The target is an HPt domain-containing protein from Parabacteroides.

Target sequence: MNENDAFYNALIDVAAWDKENTLDRFMNSDSLFKKFLYKFITTDGSYVKLRSSLVERDLENAKLYSHTLKGIAANLGLVNLFDVSNNILSLLREGNLEEALRYEDALGKQYDALRDIVVEFCS

Starting nanobody, numbered sequentially along the chain: QLQLVESGGGLVQAGGSLRLSCTASGSMLNGGWFRQGPGKEREFVAVIMGPAGTKYYVDSVKGRFTISRDNAKNTLYLQMNSLKSEDTAVYYCAAAAYVGGKLGGYWGKGTRVTVSS

This is the structural model for those sequences.
């Protein structure tokens, strides 16, 4: 099993990663996809800002950052992260902050697992 | 099927410049330049992504190479300045594009760049 197979299997297991459609978006380049996943985990602030906005009950910023995170997840093919972010956004748009807060743990688990994958496979 | 045709490769002395062009037979969502040096795997060099045209470069070419795109001509460019012998490679144009409503990835045949010291 080559290194990319182990990496892809980890992503599929954790994130329900949509390999075929995602790699097409990245011109079928493993290195390009890895670079963008690495940049998301190491440089993007949307996850941290979403969590703080939820805790602080800042509805407008929580909508902004859940929408941003949803878009990033869609671009990277991270279906589980997309689903959690979309559920949070939908609840926030209905004004249901308390139910959206119940997704904070699921959001964190997804993000932390992705960070672990990036540390192991993307330097 | 999207057809991609590279041009502009050749022999150049270290410190020199080349401009690569890649003409596509249709519109591209994302475009990029990749290269394969002797005995190496293919690596990305520069990409331009999405309608906003966000650009990314491999670290070894930052400040020396510039990717650009002319959407009206369906053409990608790679301006390569301050060339080094390590830049010697076959350079491939690549694109992500919708063809018949389906997103796909497409590659050109490559154009050879040789940088002599």
């Amino acid at each position: 099993m080559n290194e990319n197979d182990a990496f892809y299997n980890a992503l599929i297991d954790v994130a329900a990663w949509d390999k075929e459609n995602t790699l097409d978006r990245f011109m079928n380049s493993d290195s390009l996809f890895k670079k963008f996943l690495y940049k998301f985990i190491t440089t993007d602030g949307s996850y941290v800002k979403l969590r703080s906005s939820l805790v602080e009950r800042d509805l407008e910023n929580a909508k902004l950052y859940s929408h941003t995170l949803k878009g990033i997840a869609a671009n990277l093919g991270l279906v589980n992260l997309f689903d959690v972010s979309n559920n949070i956004l939908s609840l926030l748009r209905e004004g249901n902050l308390e139910e959206a807060l119940r997704y904070e743990d699921a959001l964190g688990k997804q993000y932390d697992a992705l960070r672990d994958i990036v540390v192991e496979f993307c330097s | 099927q999207l057809q991609l045709v590279e041009s502009g490769g050749g022999l150049v002395q270290a410190g020199g410049s080349l401009r690569l062009s890649c003409t596509a037979s249709g519109s591209m969502l994302n475009g990029g330049w990749f290269r394969q040096g002797p005995g190496k795997e293919r690596e990305f060099v520069a990409v331009i992504m999405g309608p906003a045209g966000t650009k990314y470069y491999v670290d070894s070419v930052k400040g020396r190479f510039t990717i650009s795109r002319d959407n009206a001509k369906n053409t990608l460019y790679l301006q390569m300045n301050s060339l080094k012998s390590e830049d010697t490679a076959v350079y491939y144009c690549a694109a992500a594009a919708y063809v018949g409503g389906k997103l796909g990835g497409y590659w050109g045949k490559g154009t050879r760049v040789t940088v002599s010291s």

All structures and binding effects described here are computed predictions, not experimental measurements.

## Candidate 1: position 105

Replacing the nanobody's glycine with alanine, G105→A, is expected to give a stronger binder. The starting design cannot be placed reliably on the target, whereas this candidate settles with A105 against target D24 and M27. The added methyl probably supplies some packing while restricting a flexible stretch of CDR3. This becomes the template, the design on which further replacements are made.

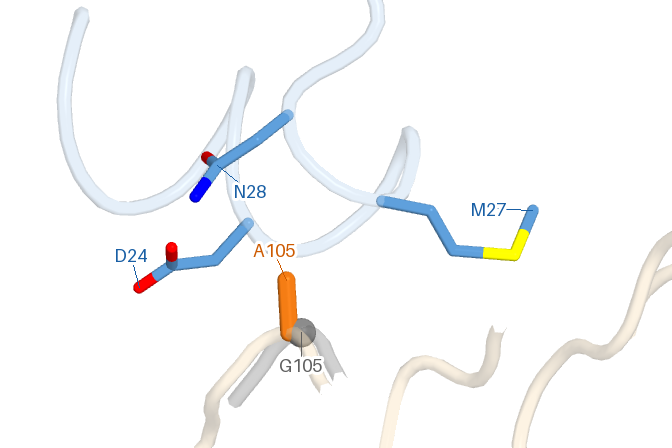
G105→A beside target D24, M27 and N28, with the old side chain in gray, the new one in orange and target residues in blue. Dashes in these pictures mark polar contacts in a single prediction; the text counts only contacts that most of the models share.

## Candidate 2: position 94

With A94→V, we expect a weaker binder than the template. Valine meets target M27 just as alanine does, but binder F34 loses its contact with that methionine. The branched side chain may disturb how its neighbors fit around it, and A94 stays.

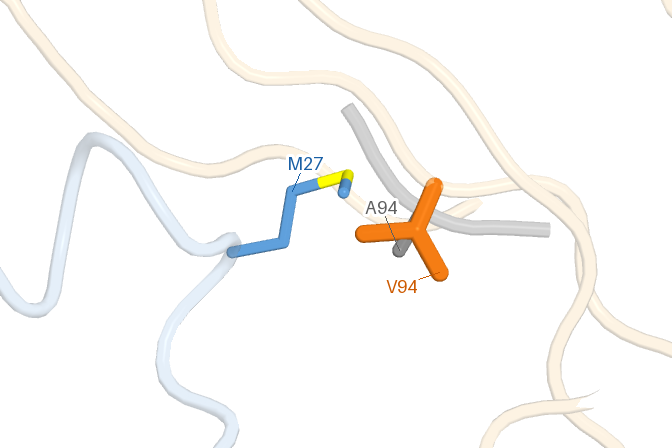
A94→V next to target M27.

## Candidate 3: position 105

The A105→K candidate is expected to be a much weaker binder. Alanine lies against target D24 and M27, while lysine leaves no dependable binding mode. The nearby aspartate might seem a natural partner for lysine, but the space probably suits only a short side chain. The template keeps A105.

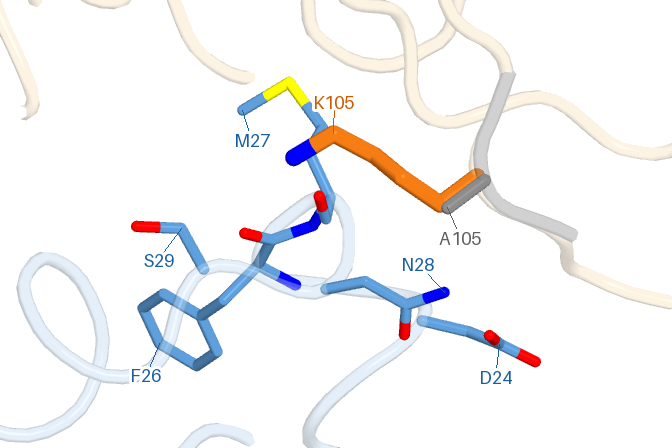
A105→K laid onto the template's pose, with target D24, F26, M27, N28 and S29.

## Candidate 4: positions 56, 95 and 96

Together, Y56→F, A95→S and A96→V are expected to make a far weaker binder. In the template, Y56 rests on target F36 and K39, A95 grazes target M27, and A96 meets target R25. The candidate has no convincing placement and is dropped. This result alone cannot tell us which replacement is responsible.

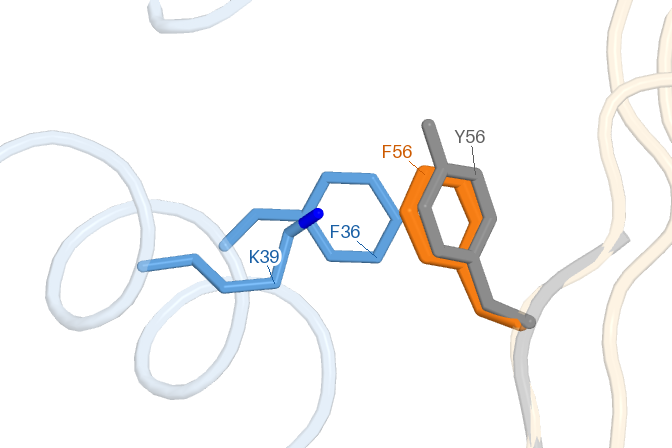
Y56→F superimposed on the template's pose, near target F36 and K39.

## Candidate 5: positions 32, 95 and 96

For G32→K, A95→D and A96→P, the expectation is a much weaker binder. G32 and A95 lie at the edge of target M27 and A96 contacts target R25, but after replacement the complex is no longer well defined. Charges beside a methionine could be costly, as could a proline at the base of CDR3, though these effects are not separated. The template stands.

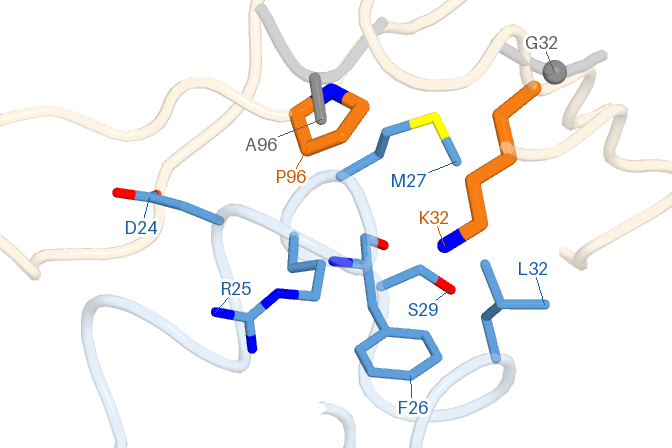
A96→P and G32→K laid onto the template's pose, with target residues including R25, M27 and L32.

## Candidate 6: position 96

On its own, A96→G is expected to yield a far weaker binder. Alanine contacts target R25, and with glycine the nanobody has no reliable placement. Added backbone freedom may matter as much as the missing methyl. Valine and proline also appear here in poorly faring candidates, albeit with other replacements, so the position may need a small residue that preserves the backbone's shape. A96 is retained.

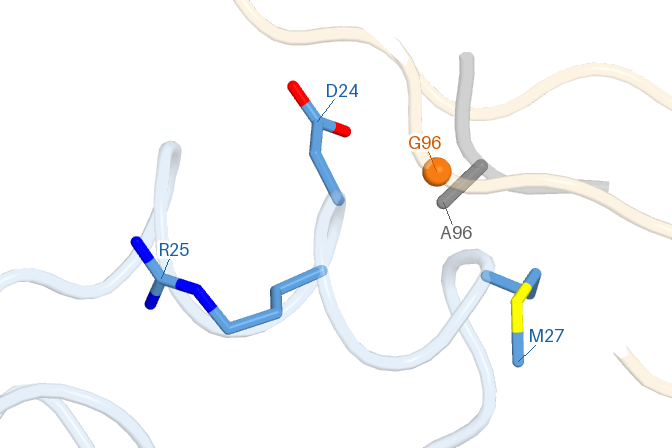
A96→G near target D24, R25 and M27.

## Candidate 7: position 56

Taken alone, Y56→F is expected to produce a stronger binder. Both rings lie against target F36 and K39, so the contacts do not explain the gain, although a ring suits this aromatic and aliphatic surface. The result points toward the replacements at 95 and 96 as the trouble in candidate 4. F56 enters the template.

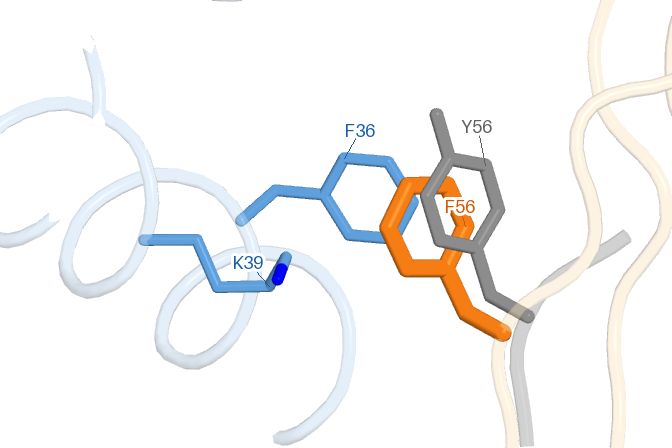
Y56→F against target F36 and K39.

## Candidate 8: position 49

A weaker binder is expected from M49→R. Methionine sits against target F26 and F36; arginine keeps those contacts and adds a hydrogen bond to target N75. That bond probably fails to repay the cost of drawing a charged group out of water into a hydrophobic patch. M49 remains.

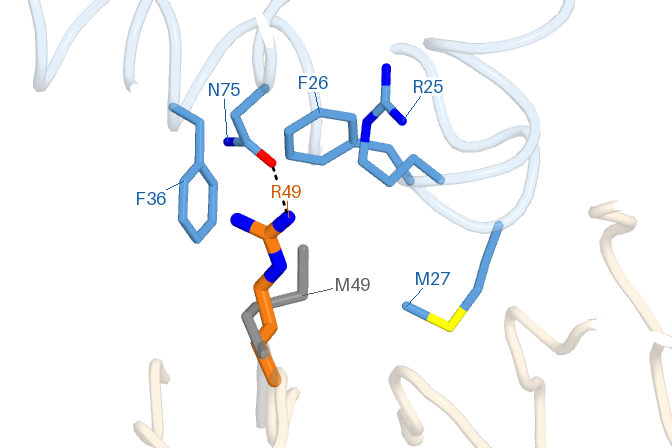
M49→R among target residues including F26, F36 and N75.

## Candidate 9: positions 51 and 54

The candidate carrying P51→E and T54→R is expected to be a stronger binder. Neither position makes a persistent target contact before or after, so direct interactions offer no explanation. An effect on the shape of CDR2 is possible, but neither replacement can be credited individually. Both join the template.

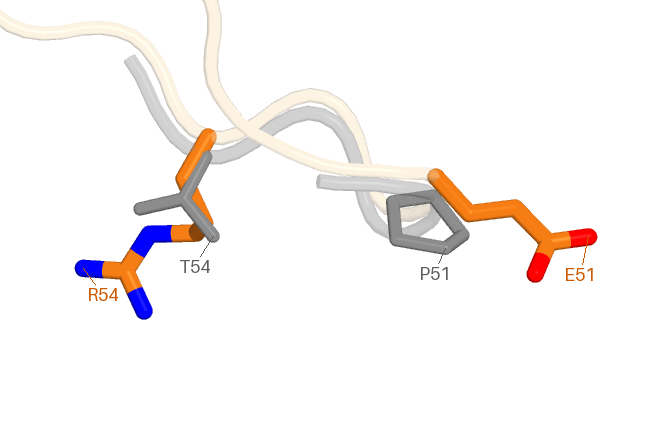
T54→R and P51→E, with no target residue close enough to be drawn.

## Candidate 10: position 47

V47→W is expected to leave the nanobody a much weaker binder. Valine fits against target M27 and L32, whereas the tryptophan variant finds no settled orientation. The patch is hydrophobic, but an indole is probably too bulky to let the surfaces close. The template keeps V47.

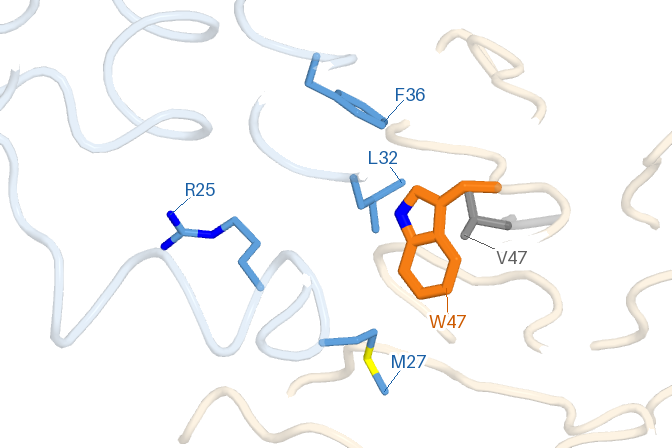
V47→W with target R25, M27, L32 and F36.

## Candidate 11: positions 32 and 94

Pairing G32→I with A94→K gives what is expected to be a far weaker binder. G32 brushes target M27 and A94 rests against it, while the candidate cannot be positioned with confidence. Either replacement could crowd the methionine, in keeping with the result for valine at 94, and lysine also brings a charge. Neither is kept.

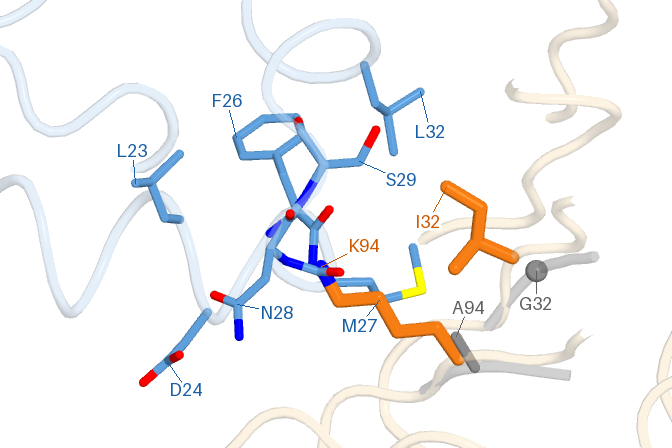
A94→K and G32→I overlaid on the template's pose, around target M27 and neighbors including F26, S29 and L32.

## Candidate 12: positions 31, 56 and 104

With G31→S, F56→Y and G104→K, a stronger binder is expected. S31 only skims target M27, and K104 only skims target D24, as the glycines do. The restored Y56 keeps target F36 and K39 and also reaches target K35.

Elsewhere, binder F44 gains a backbone hydrogen bond to target S31, binder A105 gains one to target D24, and binder M49 picks up target L32. Binder A96 loses target R25, so that contact appears dispensable. Replacing the glycines may steady the loops and reseat the interface, but no replacement is isolated, and tyrosine is not shown to beat phenylalanine. All three pass into the template.

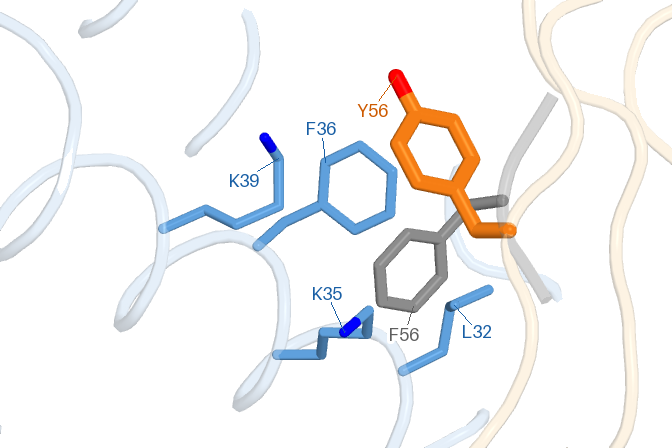
F56→Y beside target L32, K35, F36 and K39.

## Candidate 13: positions 30, 32 and 105

The combination of N30→M, G32→W and A105→K is expected to be a much weaker binder. In the template, N30 hydrogen-bonds to the backbone of target R25, A105 makes its backbone hydrogen bond to target D24, and all three positions border target M27. No trustworthy complex emerges after replacement. Lysine at 105 may be enough to explain this, given candidate 3, though losing the amide or adding an indole could contribute. The template is unchanged.

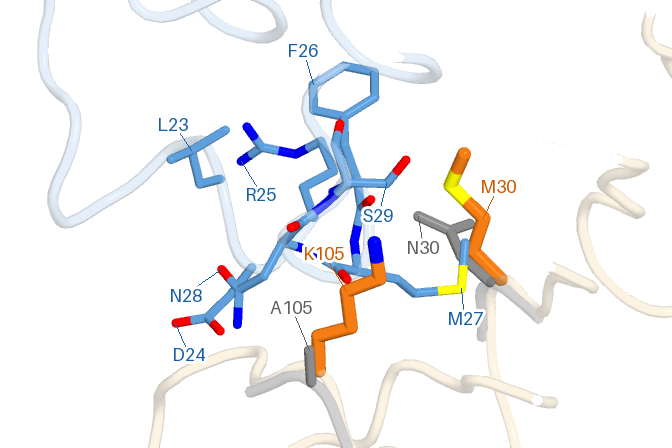
N30→M and A105→K laid onto the template's pose, with target residues including D24, R25 and M27.

## Candidate 14: position 47

From V47→I we expect a weaker binder. Isoleucine keeps valine's contact with target L32 and extends to target F36. However, binder F44 loses both its hydrogen bond and its packing with target S31, and binder M49 loses target L32. As with tryptophan, extra bulk seems to interfere with the surrounding fit, so valine stays.

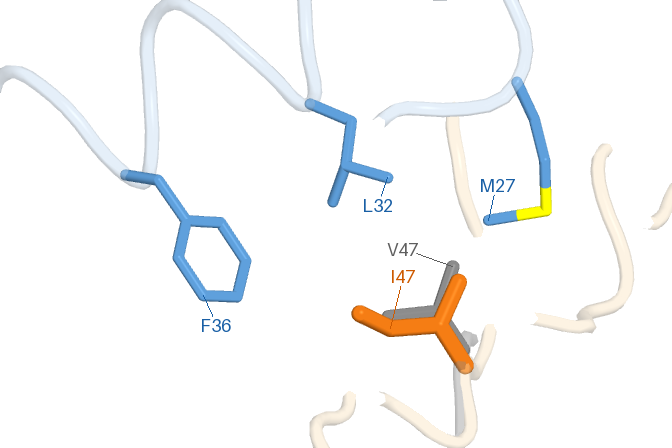
V47→I near target M27, L32 and F36.

## Candidate 15: position 103

L103→R is expected to make a weaker binder. Leucine lies along target R25, and arginine does too, but it brings like charges together. Binder Y56 also loses target K35, and binder A105 loses its packing against target D24. Repulsion is the likely cause, and L103 is kept.

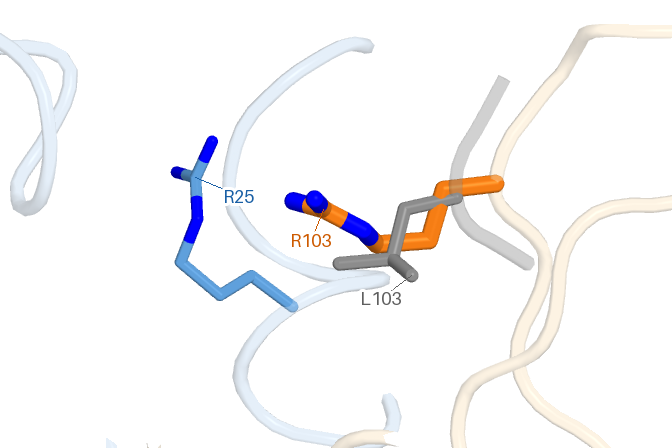
L103→R alongside target R25.

## Candidate 16: position 56

After Y56→L, the nanobody is expected to be about as strong a binder as the template. Leucine still covers target F36 and K39 but no longer reaches target K35, and binder R54 now sits near the like charge of target K39. Hydrophobic coverage seems sufficient here without an aromatic ring. With no clear gain, the template retains Y56.

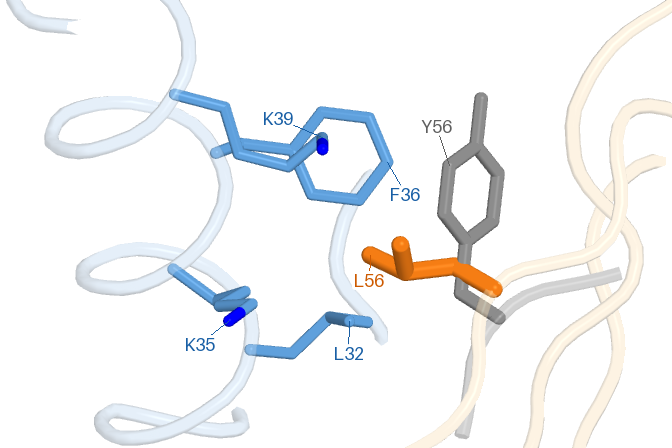
Y56→L with target L32, K35, F36 and K39.

## Candidate 17: position 31

A binder of similar strength is expected from S31→I. Like serine, isoleucine makes only glancing contact with target M27. Binder A96 regains target R25 while binder Y56 loses target K35. Position 31 appears to have room for a larger side chain without profiting from it, and S31 stays.

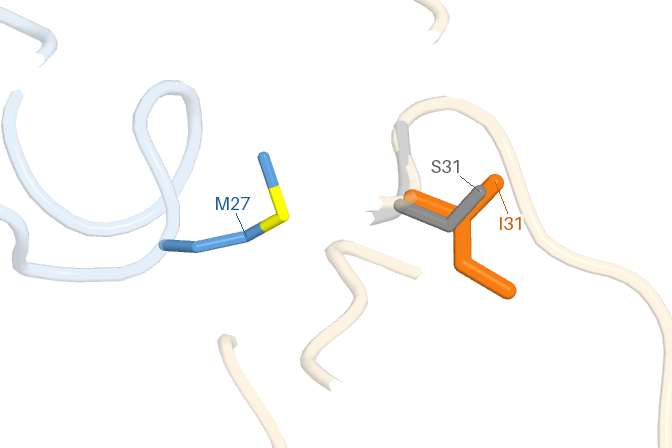
S31→I near target M27.

## What the predictions favor

The best design is candidate 12, which differs from the start by G31→S, P51→E, T54→R, G104→K and G105→A. It is expected to be a far stronger binder than the starting nanobody, although its interface is predicted with only moderate confidence.

Final sequence: QLQLVESGGGLVQAGGSLRLSCTASGSMLNSGWFRQGPGKEREFVAVIMGEAGRKYYVDSVKGRFTISRDNAKNTLYLQMNSLKSEDTAVYYCAAAAYVGGKLKAYWGKGTRVTVSS

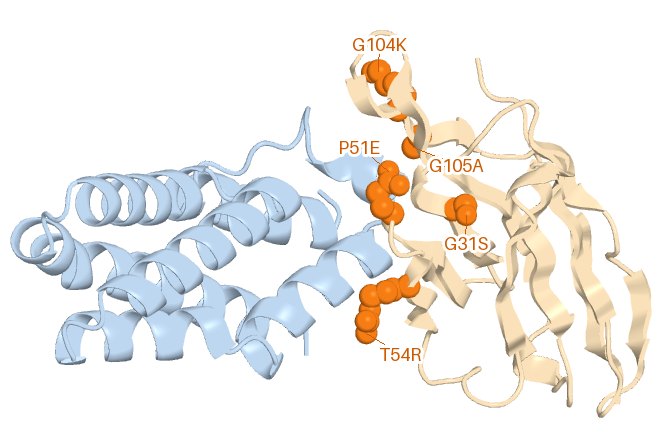
The final complex, with the target in pale blue, the binder in pale orange and side chains that differ from the start as orange spheres.

The predictions favor a close, uncharged fit around target M27, supplied by binder N30, F34, A94 and A105. Alanine is preferred to valine at 94, and to both glycine and lysine at 105. Nearby, A96 is best left alone, as probably are G32 and A95, although those two are only changed in combinations.

Polar contacts help locate this fit. Binder N30 and W107 hydrogen-bond to the backbone of target R25 and M27, respectively, while binder F44 and A105 make backbone hydrogen bonds with target S31 and D24. Binder K102 forms a salt bridge with target E20, though no replacement tests its value.

Across target F26, L32, F36 and the adjoining K35 and K39, the predictions favor hydrophobic binder side chains: F44, a compact valine at 47, methionine at 49, and an aromatic residue or leucine at 56. Beside target R25, they prefer neutral leucine at binder position 103. They disfavor extra bulk at 47 or 94 and positive charge at 49, 103 or 105, even when the replacement offers a new contact of its own.